Scientist: How does an antibody grip a site that mixes prolines and other nonpolar side chains with charged arginines and a glycine-rich tail? The target is a MoaD/ThiS family protein from Actinomycetota.

Target sequence: MATVRIPPPLRSETAGEPEIAASGETVRGVLGDVAARFPALGRQVMSEGEVARFVNVYVGGEDIRTLSGLDTPVEEGTTIILLPAVAGGLD

Starting antibody Fv: VH: QVQLEQSGAEVKKPGSSVKVSCKASGPLGLIVFFSWVRQAPGQGLEWMGRIDLKYGKTNYAQKFQGRVTFTADKSTATSYMELRSLKSEDTAVYYCARRDIIDGDFIVDVWGLGTTVTVSS VL: DIVMTQSPLSLPVIPGEPASISCRSSQSFDPSNPFKFLDWYLQKPGQSPQLLIYLASYRFSGVPDRFSGSGSGTDFTLTISRVEAEDVGVYYCLQDLLGSTATFGGGTKLEIK

Predicted complex (target, then binder):
């Protein structure tokens, strides 16, 4: 099981929960599990098979765009952090 | 815990340049920005721009585009702001501000004490 | 770059009474973006600015709950439910356009009558 941390403005879609447990072997798989269980959150995080433009995804302290993107491996106990896309960095 | 140390006051002549440093201490978050903001005597805050510590990407306010350069040194957690072709209206206190995004719940927002730059002949 | 119009410029208040400060932006946040990068700062006399509210409505750590932020589109408000003497200073809003630049409002000086 992985943990997905939800930024405050998106928590209305998870009944206020700051974190949710999700399954998957990759970031794509985990976010797919999230989207299946929380469709409205899924639409805010994923768009047409890609990460939505207002969101960035972090694993192990790194933006997944510097790793394998949505194909980045997810191990048991991994925390995935969803953050707002902001000016600077890779954006 | 988290603090910003800015370089000391500067007195400069018109036409010269100034370079102000801002060193962050303490742990760093996932995303770390340095912003540079100035305040002329008796005036409000004026946003100059921002630099991302990790990748060095900058955004400058249009007013300063072409006259200012920000750099950052990830190994020392230090940002530098260089303002060129100084004029008397550049006399101000120059602040650095650090914003970290640690996770979805927590941010860090810390300001330096400011660096006074006086431009006079 | 955007223009931020802040009102009032000066705000004399009796301690214990509410206060409200308005910012209007020349450019609206994208309604499809759930993240409204609109911050409120207080600069007390002789001090560096300090963050009060981020993302339009989220109170920064250690900020008293008498401070609240609200708004959307182009119009944003900082509310102080009961002004205290320590709240004196100049208040600034800052709008940050994602992927671009940011702009401060002109400031509102809060004073005790």
């Amino acid at each position: 099981m992985a943990t997905v941390r939800i930024p405050p403005p998106l928590r209305s879609e998870t009944a206020g929960e700051p974190e949710i447990a999700a399954s998957g072997e990759t970031v794509r798989g985990v976010l797919g599990d999230v989207a299946a269980r929380f469709p409205a959150l899924g639409r805010q995080v994923m768009s047409e098979g890609e990460v939505a433009r207002f969101v960035n995804v972090y694993v192990g302290g790194e933006d997944i765009r510097t790793l394998s993107g949505l194909d980045t491996p997810v191990e048991e106990g991994t925390t995935i952090i969803l953050l707002p896309a902001v000016a600077g960095g890779l954006d | 815990q988290v603090q910003l140390e800015q370089s000391g006051a500067e007195v400069k002549k018109p036409g010269s340049s100034v370079k102000v440093s801002c060193k962050a201490s303490g742990p760093l978050g996932l995303i770390v920005f340095f912003s540079w903001v100035r305040q002329a005597p008796g005036q409000g805050l004026e946003w100059m721009g921002r630099i991302d510590l990790k990748y060095g990407k900058t955004n400058y306010a249009q007013k300063f585009q072409g006259r200012v350069t920000f750099t950052a040194d990830k190994s020392t957690a230090t940002s530098y702001m260089e303002l060129r072709s100084l004029k008397s209206e550049d006399t101000a206190v120059y602040y650095c501000a650090r914003r970290d995004i640690i996770d979805g719940d927590f941010i860090v927002d810390v300001w330096g004490l400011g660096t006074t730059v006086t431009v006079s002949s | 770059d955007i223009v931020m119009t802040q009102s009032p410029l000066s705000l004399p208040v009796i301690p214990g009474e509410p206060a409200s400060i308005s910012c209007r932006s020349s450019q609206s946040f994208d309604p499809s973006n759930p993240f409204k990068f609109l911050d409120w700062y207080l600069q007390k006399p002789g001090q560096s600015p300090q963050l009060l509210i981020y993302l339009a409505s989220y109170r920064f750590s250690g900020v008293p709950d008498r401070f609240s932020g609200s708004g959307s589109g182009t119009d944003f408000t900082l509310t102080i439910s009961r002004v205290e003497a320590e709240d004196v200073g100049v208040y600034y809003c800052l709008q940050d356009l994602l992927g671009s630049t940011a702009t401060f409002g002109g400031g509102t000086k809060l004073e005790i009558k």

Colleague: It has to match both shape and charge. All structures and binding changes here are computed predictions, not measurements. Numbering is sequential along each chain; binder residues are marked heavy or light, and unmarked ones are the target's. Each round modifies the template, the best design so far.

Scientist: Light S32 grazes R53 and F54, and light Y58 rests on P8 and P9. Could light S32F+Y58F boost binding?

Colleague: No, predicted binding stays level, so the template stands. Light F32 only brushes F54, while light F58 keeps both prolines, suggesting that the ring suffices without its hydroxyl.

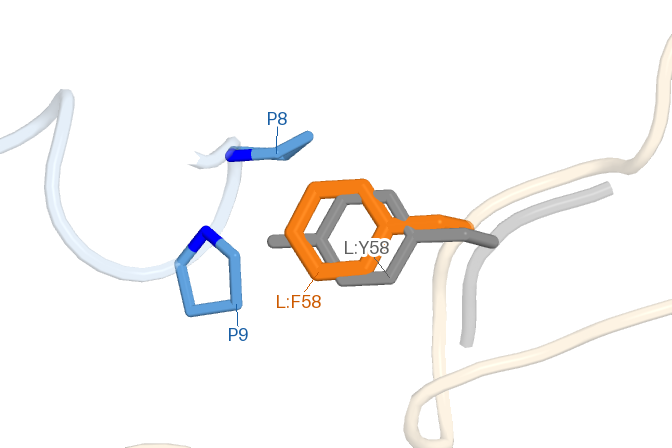
Light Y58F beside P8 and P9, with the old side chain gray, the new one orange and target residues blue. Dashes in these pictures mark polar contacts in a single prediction; the description keeps to bonds found in a majority of the models.

Scientist: Heavy R50 skims A87, while heavy K57 contacts G88 and hydrogen-bonds to the D91 backbone. Does heavy R50W+K57D bind more or less tightly?

Colleague: Less tightly, by prediction. Heavy W50 covers A87 and G88, but heavy D57 loses its predecessor's contacts, and heavy D52 and Y55 lose their holds on G89. A carboxylate may be unwelcome near acidic D91.

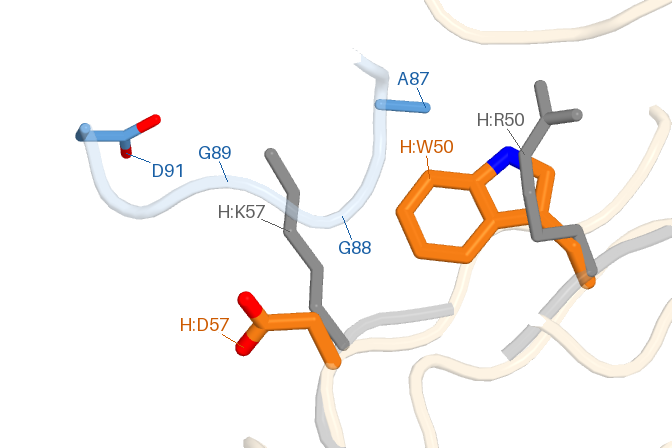
Heavy R50W+K57D with A87, G88, G89 and D91.

Scientist: Heavy D52 touches G88 and hydrogen-bonds to the G89 backbone, and heavy K54 forms a salt bridge with E62. Is heavy D52R+K54R an improvement or a liability?

Colleague: Neither; it is predicted to be neutral. Heavy R54 preserves the bridge, and heavy R52 meets G89 and hydrogen-bonds to Y58, perhaps offsetting the lost bond between heavy K57 and D91.

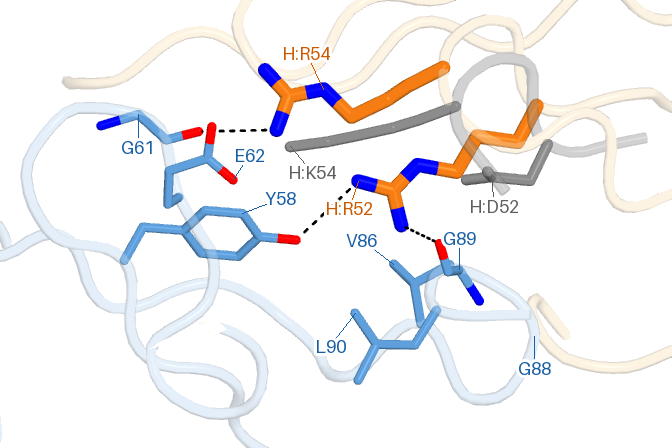
Heavy D52R+K54R with Y58, E62, G88 and G89.

Scientist: Heavy F33 lies against V86, A87 and G88, while heavy G104, in CDR-H3, grazes P7, P8, R11, I81 and L83. Would heavy F33L+G104T bind any differently?

Colleague: Yes, more strongly in the prediction, making this the template. Heavy T104 nestles against R5, I6 and P7 and hydrogen-bonds to R11, whereas heavy L33 just skims the tail. Threonine plausibly fills space that glycine leaves empty, though either swap could contribute.

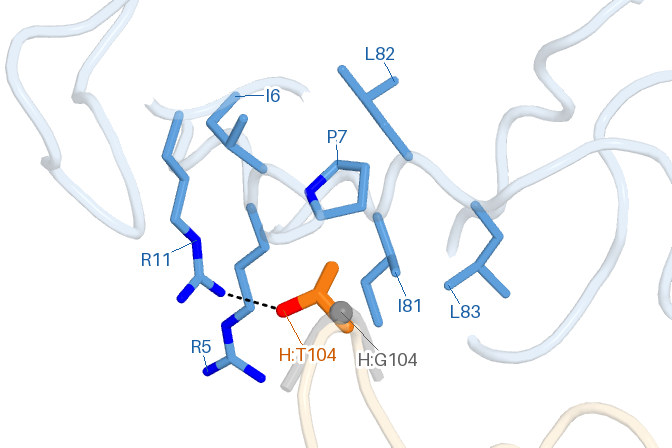
Heavy G104T with R5, I6, P7 and R11.

Scientist: In CDR-H1, heavy L28 has no lasting contact and heavy I31 leans on Y58. Would you expect heavy L28S+I31Q to help?

Colleague: No, modelled engagement seems unaffected. Heavy Q31 only brushes Y58 and the tail, but gains elsewhere, including heavy L30 against L83, may compensate.

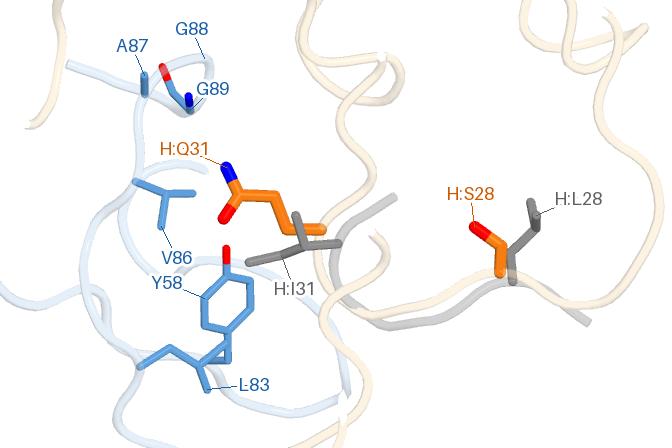
Heavy L28S+I31Q with Y58, L83 and V86 through G89.

Scientist: Light F35 sits among P7, P9, L10, F54 and P84, and heavy I31 still meets Y58. Does heavy I31Y + light F35L bind better?

Colleague: No, predicted binding is far worse. No reliable pose emerges, so there are no new contacts to explain it.

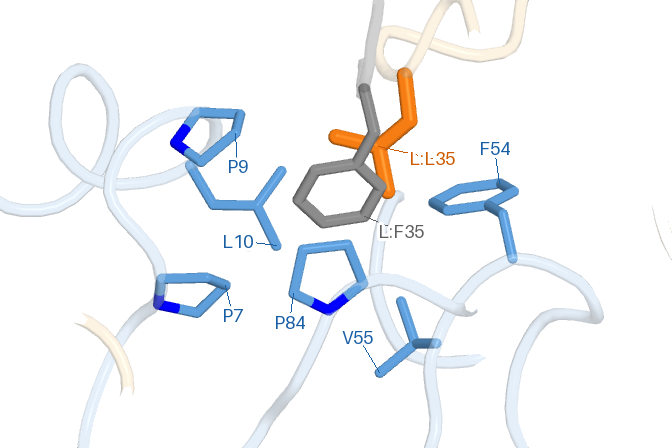
Light F35L with P7, P9, L10, F54 and P84.

Scientist: Heavy D105 touches P8 and pairs with R11, while light N33 rests on F54. Could heavy D105T + light N33Y strengthen binding?

Colleague: No, expected binding falls sharply. Light Y33 adds a hydrogen bond to the F54 backbone, but heavy T105 hardly reaches R11, and light D30 loses its salt bridge with R53. Losing both charge pairs may outweigh the gain.

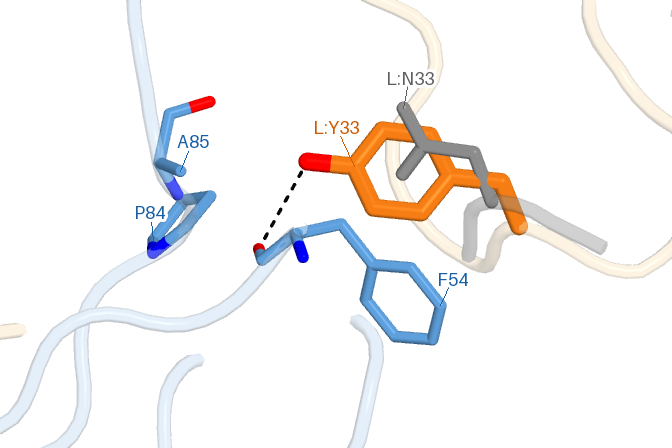
Light N33Y with F54, P84 and A85.

Scientist: Heavy Y55 lies against T66, G89 and L90, and heavy D103 bridges to R5. Is heavy Y55W+D103Y a tighter or looser binder?

Colleague: Looser, as modelled. Heavy W55 keeps the same partners, while heavy Y103 contacts R5 and I81 without the charge pairing. That trade may be costly, though heavy K57 also lets go of D91.

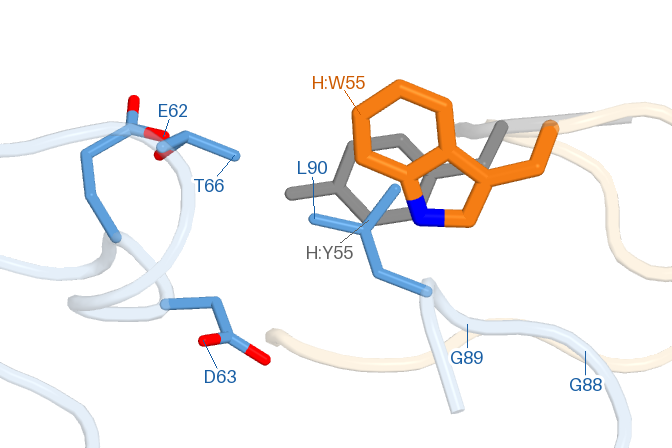
Heavy Y55W with T66, G89 and L90.

Scientist: Heavy K57 holds the D91 backbone, and light F35 occupies its proline-lined patch. Does heavy K57H + light F35I improve binding, or is it a liability?

Colleague: It is a large predicted liability. Heavy H57 shifts to L90, and light I35 loses P7 while keeping its other neighbours. A branched side chain may fill this patch less well than a ring, but tail contacts change too.

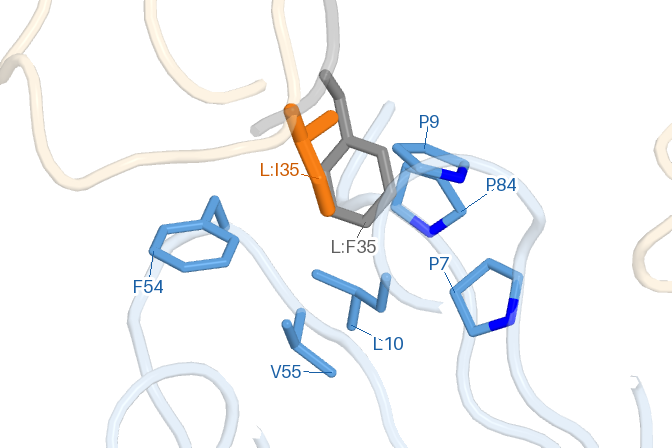
Light F35I with P7, P9, L10, F54 and P84.

Scientist: Light F37 covers P84 and V86, and light L55 grazes P9. Would light F37I+L55V change binding?

Colleague: Yes, computed binding is much weaker. Light V55 still grazes P9, but light I37 loses P84 and scarcely reaches V86, and light P34 leaves F54. The smaller side chains probably loosen the nonpolar fit.

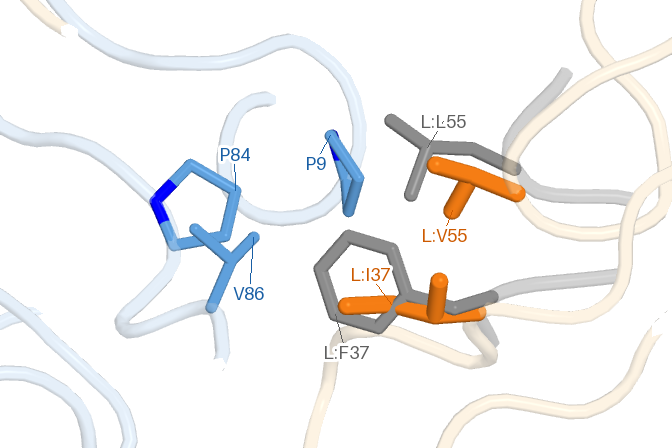
Light F37I+L55V with P9, P84 and V86.

Scientist: Heavy L33 skims A87 and G88, and heavy K57 bonds to D91. Should heavy L33F+K57Y help engagement?

Colleague: No, it is expected to hinder it. Heavy F33 finds no stable partner. Heavy Y57 lies along G88, G89 and L90, possibly displacing heavy D52 and Y55, which both lose tail contacts.

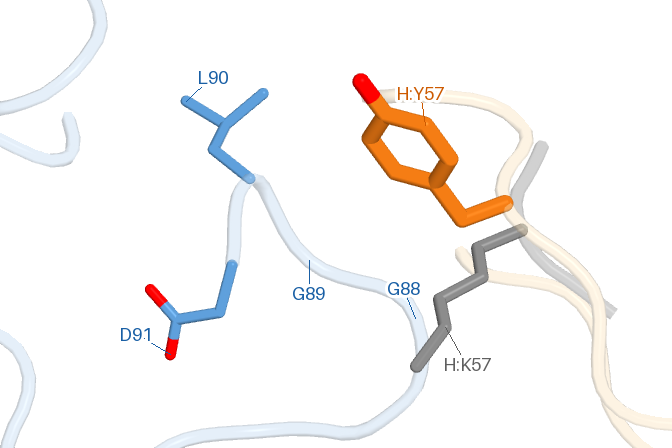
Heavy K57Y with G88, G89, L90 and D91.

Scientist: Light D30 pairs with R53 and touches F54, next to the nonpolar patch under light F35. Does light D30Q+F35L bind better?

Colleague: No, far worse by prediction. Light Q30 makes no lasting contact, and light L35 retains only P9 and P84. CDR-L1 seems to lose both its charge pairing and much of its packing.

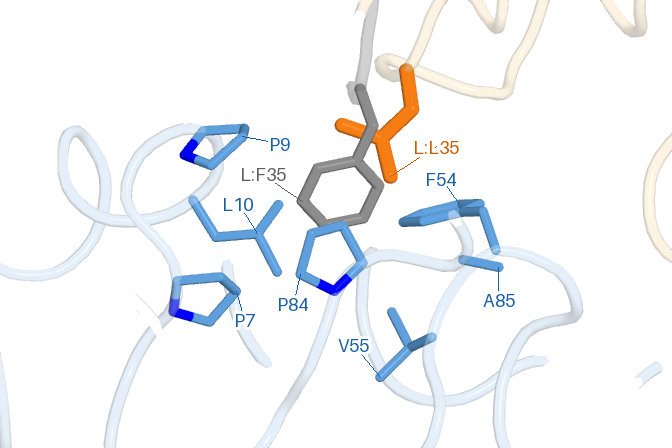
Light F35L with P7, P9, L10, F54 and P84.

Scientist: Heavy D103 bridges to R5, and light L98, in CDR-L3, rests on V86. Could heavy D103Y + light L98F boost binding?

Colleague: No, modelled binding drops. Light F98 adds contact with A85, but heavy Y103 merely brushes R5. Tyrosine may suit that spot poorly, or the extra light-chain bulk may hurt.

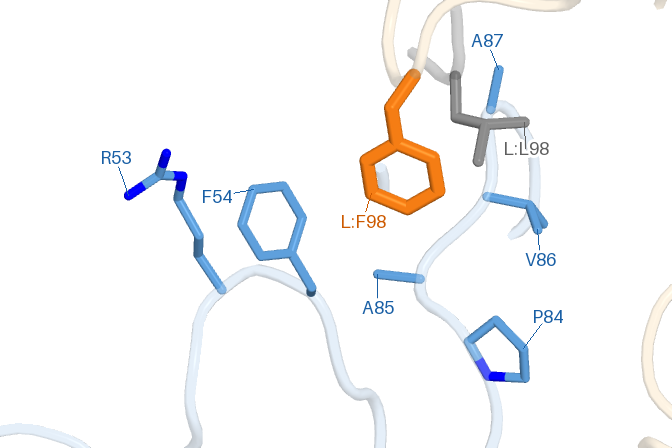
Light L98F with F54, P84, A85 and V86.

Scientist: Heavy I101 touches L83, while heavy T104 meets R5, I6, P7 and R11. Does heavy I101F+T104K bind more or less tightly?

Colleague: About equally, as predicted. Heavy K104 only grazes R5, and heavy D105 loses its R11 bridge. New packing may compensate, with heavy F101 adding V86 and heavy F106 reaching P7 and P8.

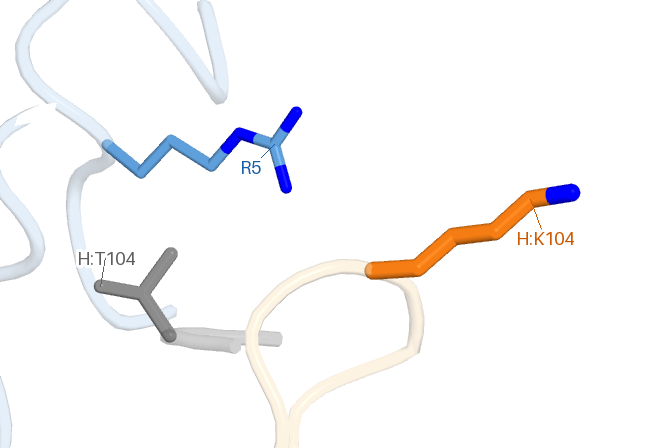
Heavy T104K near R5, with the old binder overlaid on the new pose.

Scientist: Heavy L30 contacts G61 and I81, and heavy Y55 contacts T66, G89 and L90. Is heavy L30I+Y55N a gain or a liability?

Colleague: Neither; computed binding holds steady. Heavy I30 sits against Y58 and G61, and heavy N55 hydrogen-bonds to the G88 backbone, which may substitute for the ring's packing.

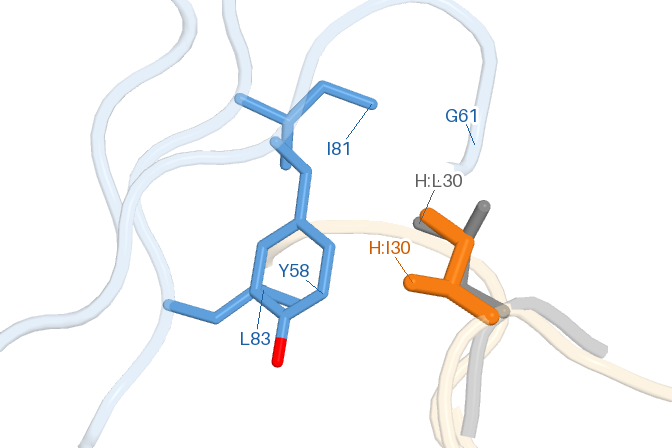
Heavy L30I with Y58, G61, I81 and L83.

Scientist: Heavy I31 leans on Y58, and heavy L33 skims A87 and G88. Would heavy I31V+L33V bind any differently?

Colleague: No, essentially the same in the prediction. Both valines keep those contacts, and heavy V31 adds G88. Heavy D103 loses its R5 bridge, suggesting that this pairing is not indispensable.

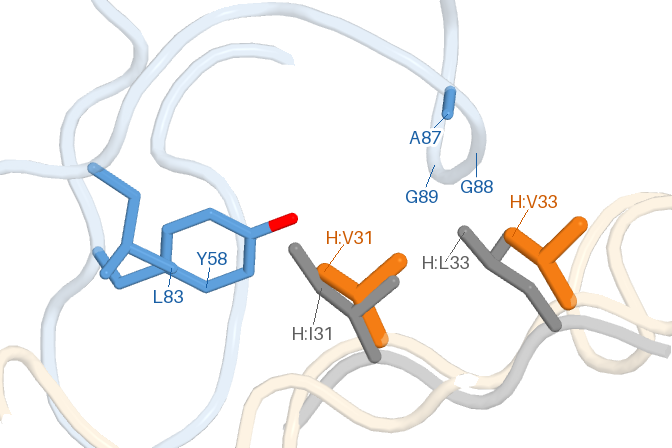
Heavy I31V+L33V with Y58, A87 and G88.

Scientist: Heavy L28 has no regular partner, and light L98 touches V86. Would you expect heavy L28S + light L98G to help?

Colleague: Yes, it is predicted to help, and it becomes the template. Neither new residue makes a lasting contact, so contacts don't explain the gain, and neither swap is tested alone.

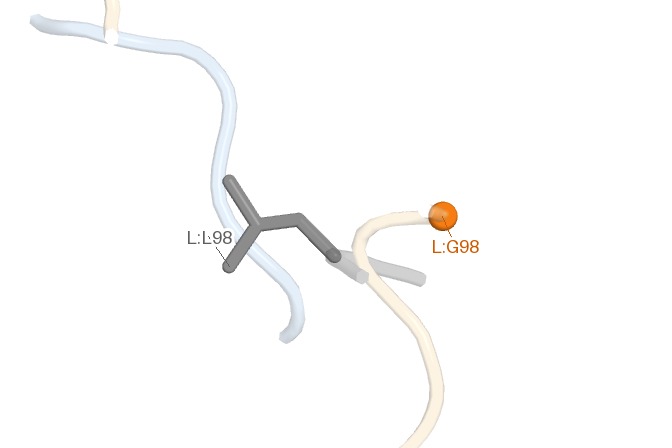
Light L98G, with the old binder overlaid on the new pose and no target residue close enough to draw.

Scientist: Heavy L33 still skims A87 and G88, and light N33 rests on F54. Does heavy L33F + light N33Q bind better?

Colleague: No, predicted binding is worse. Heavy F33 meets A87 and light Q33 keeps F54, but light D30 loses its R53 bridge and light P34 leaves F54. The longer amide may disturb CDR-L1.

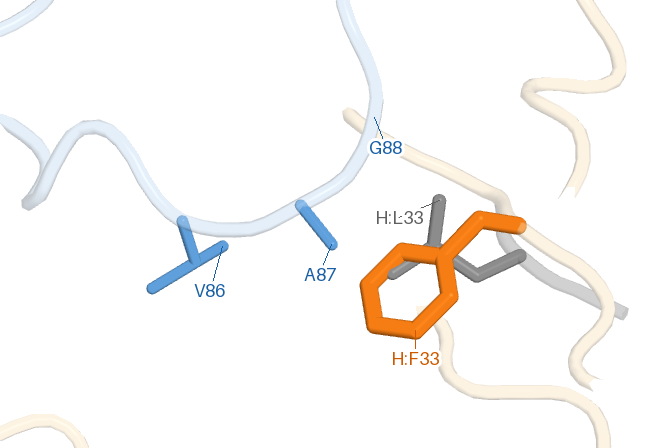
Heavy L33F with V86, A87 and G88.

Scientist: Which design is best overall?

Colleague: The one carrying heavy L28S+F33L+G104T and light L98G. Its predicted binding is far better than the starting design's, and its interface is modelled with confidence.

Final sequence: VH: QVQLEQSGAEVKKPGSSVKVSCKASGPSGLIVLFSWVRQAPGQGLEWMGRIDLKYGKTNYAQKFQGRVTFTADKSTATSYMELRSLKSEDTAVYYCARRDIIDTDFIVDVWGLGTTVTVSS VL: DIVMTQSPLSLPVIPGEPASISCRSSQSFDPSNPFKFLDWYLQKPGQSPQLLIYLASYRFSGVPDRFSGSGSGTDFTLTISRVEAEDVGVYYCLQDLGGSTATFGGGTKLEIK

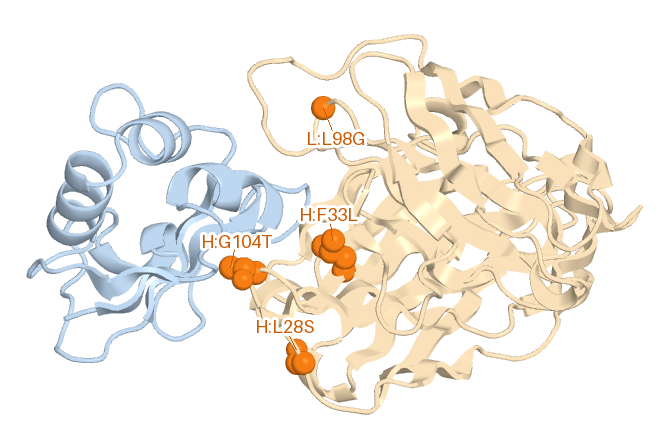
The final complex, with the target pale blue, the binder pale orange and side chains that differ from the start as orange spheres.

Scientist: What does this target want from a binder?

Colleague: Swaps come in pairs, so preferences at single positions are inferences. The predictions most clearly favor aromatic rings at light F35 and F37, covering the nonpolar surface around P9, F54 and P84. Every variant replacing either with an aliphatic side chain fares far worse. They also favor acidic light D30 facing R53 and compact light N33 beside F54; both larger replacements of that asparagine accompany loss of the R53 bridge.

In CDR-H3, they favor small, hydrogen-bonding heavy T104 between acidic heavy D103 and D105, facing R5 and R11. Still, the threonine or either salt bridge can go without a predicted cost when packing grows elsewhere. Along the tail, they favor positively charged heavy K57 near D91, as variants with aspartate, histidine or tyrosine there all lose ground.

Heavy positions 30, 31, 52, 54 and 55 tolerate some change. The favored designs have a modest aliphatic side chain at heavy 33, and the best has glycine at light 98. What to avoid, by these predictions, is shrinking the CDR-L1 rings or trading well-placed charges for aromatic bulk.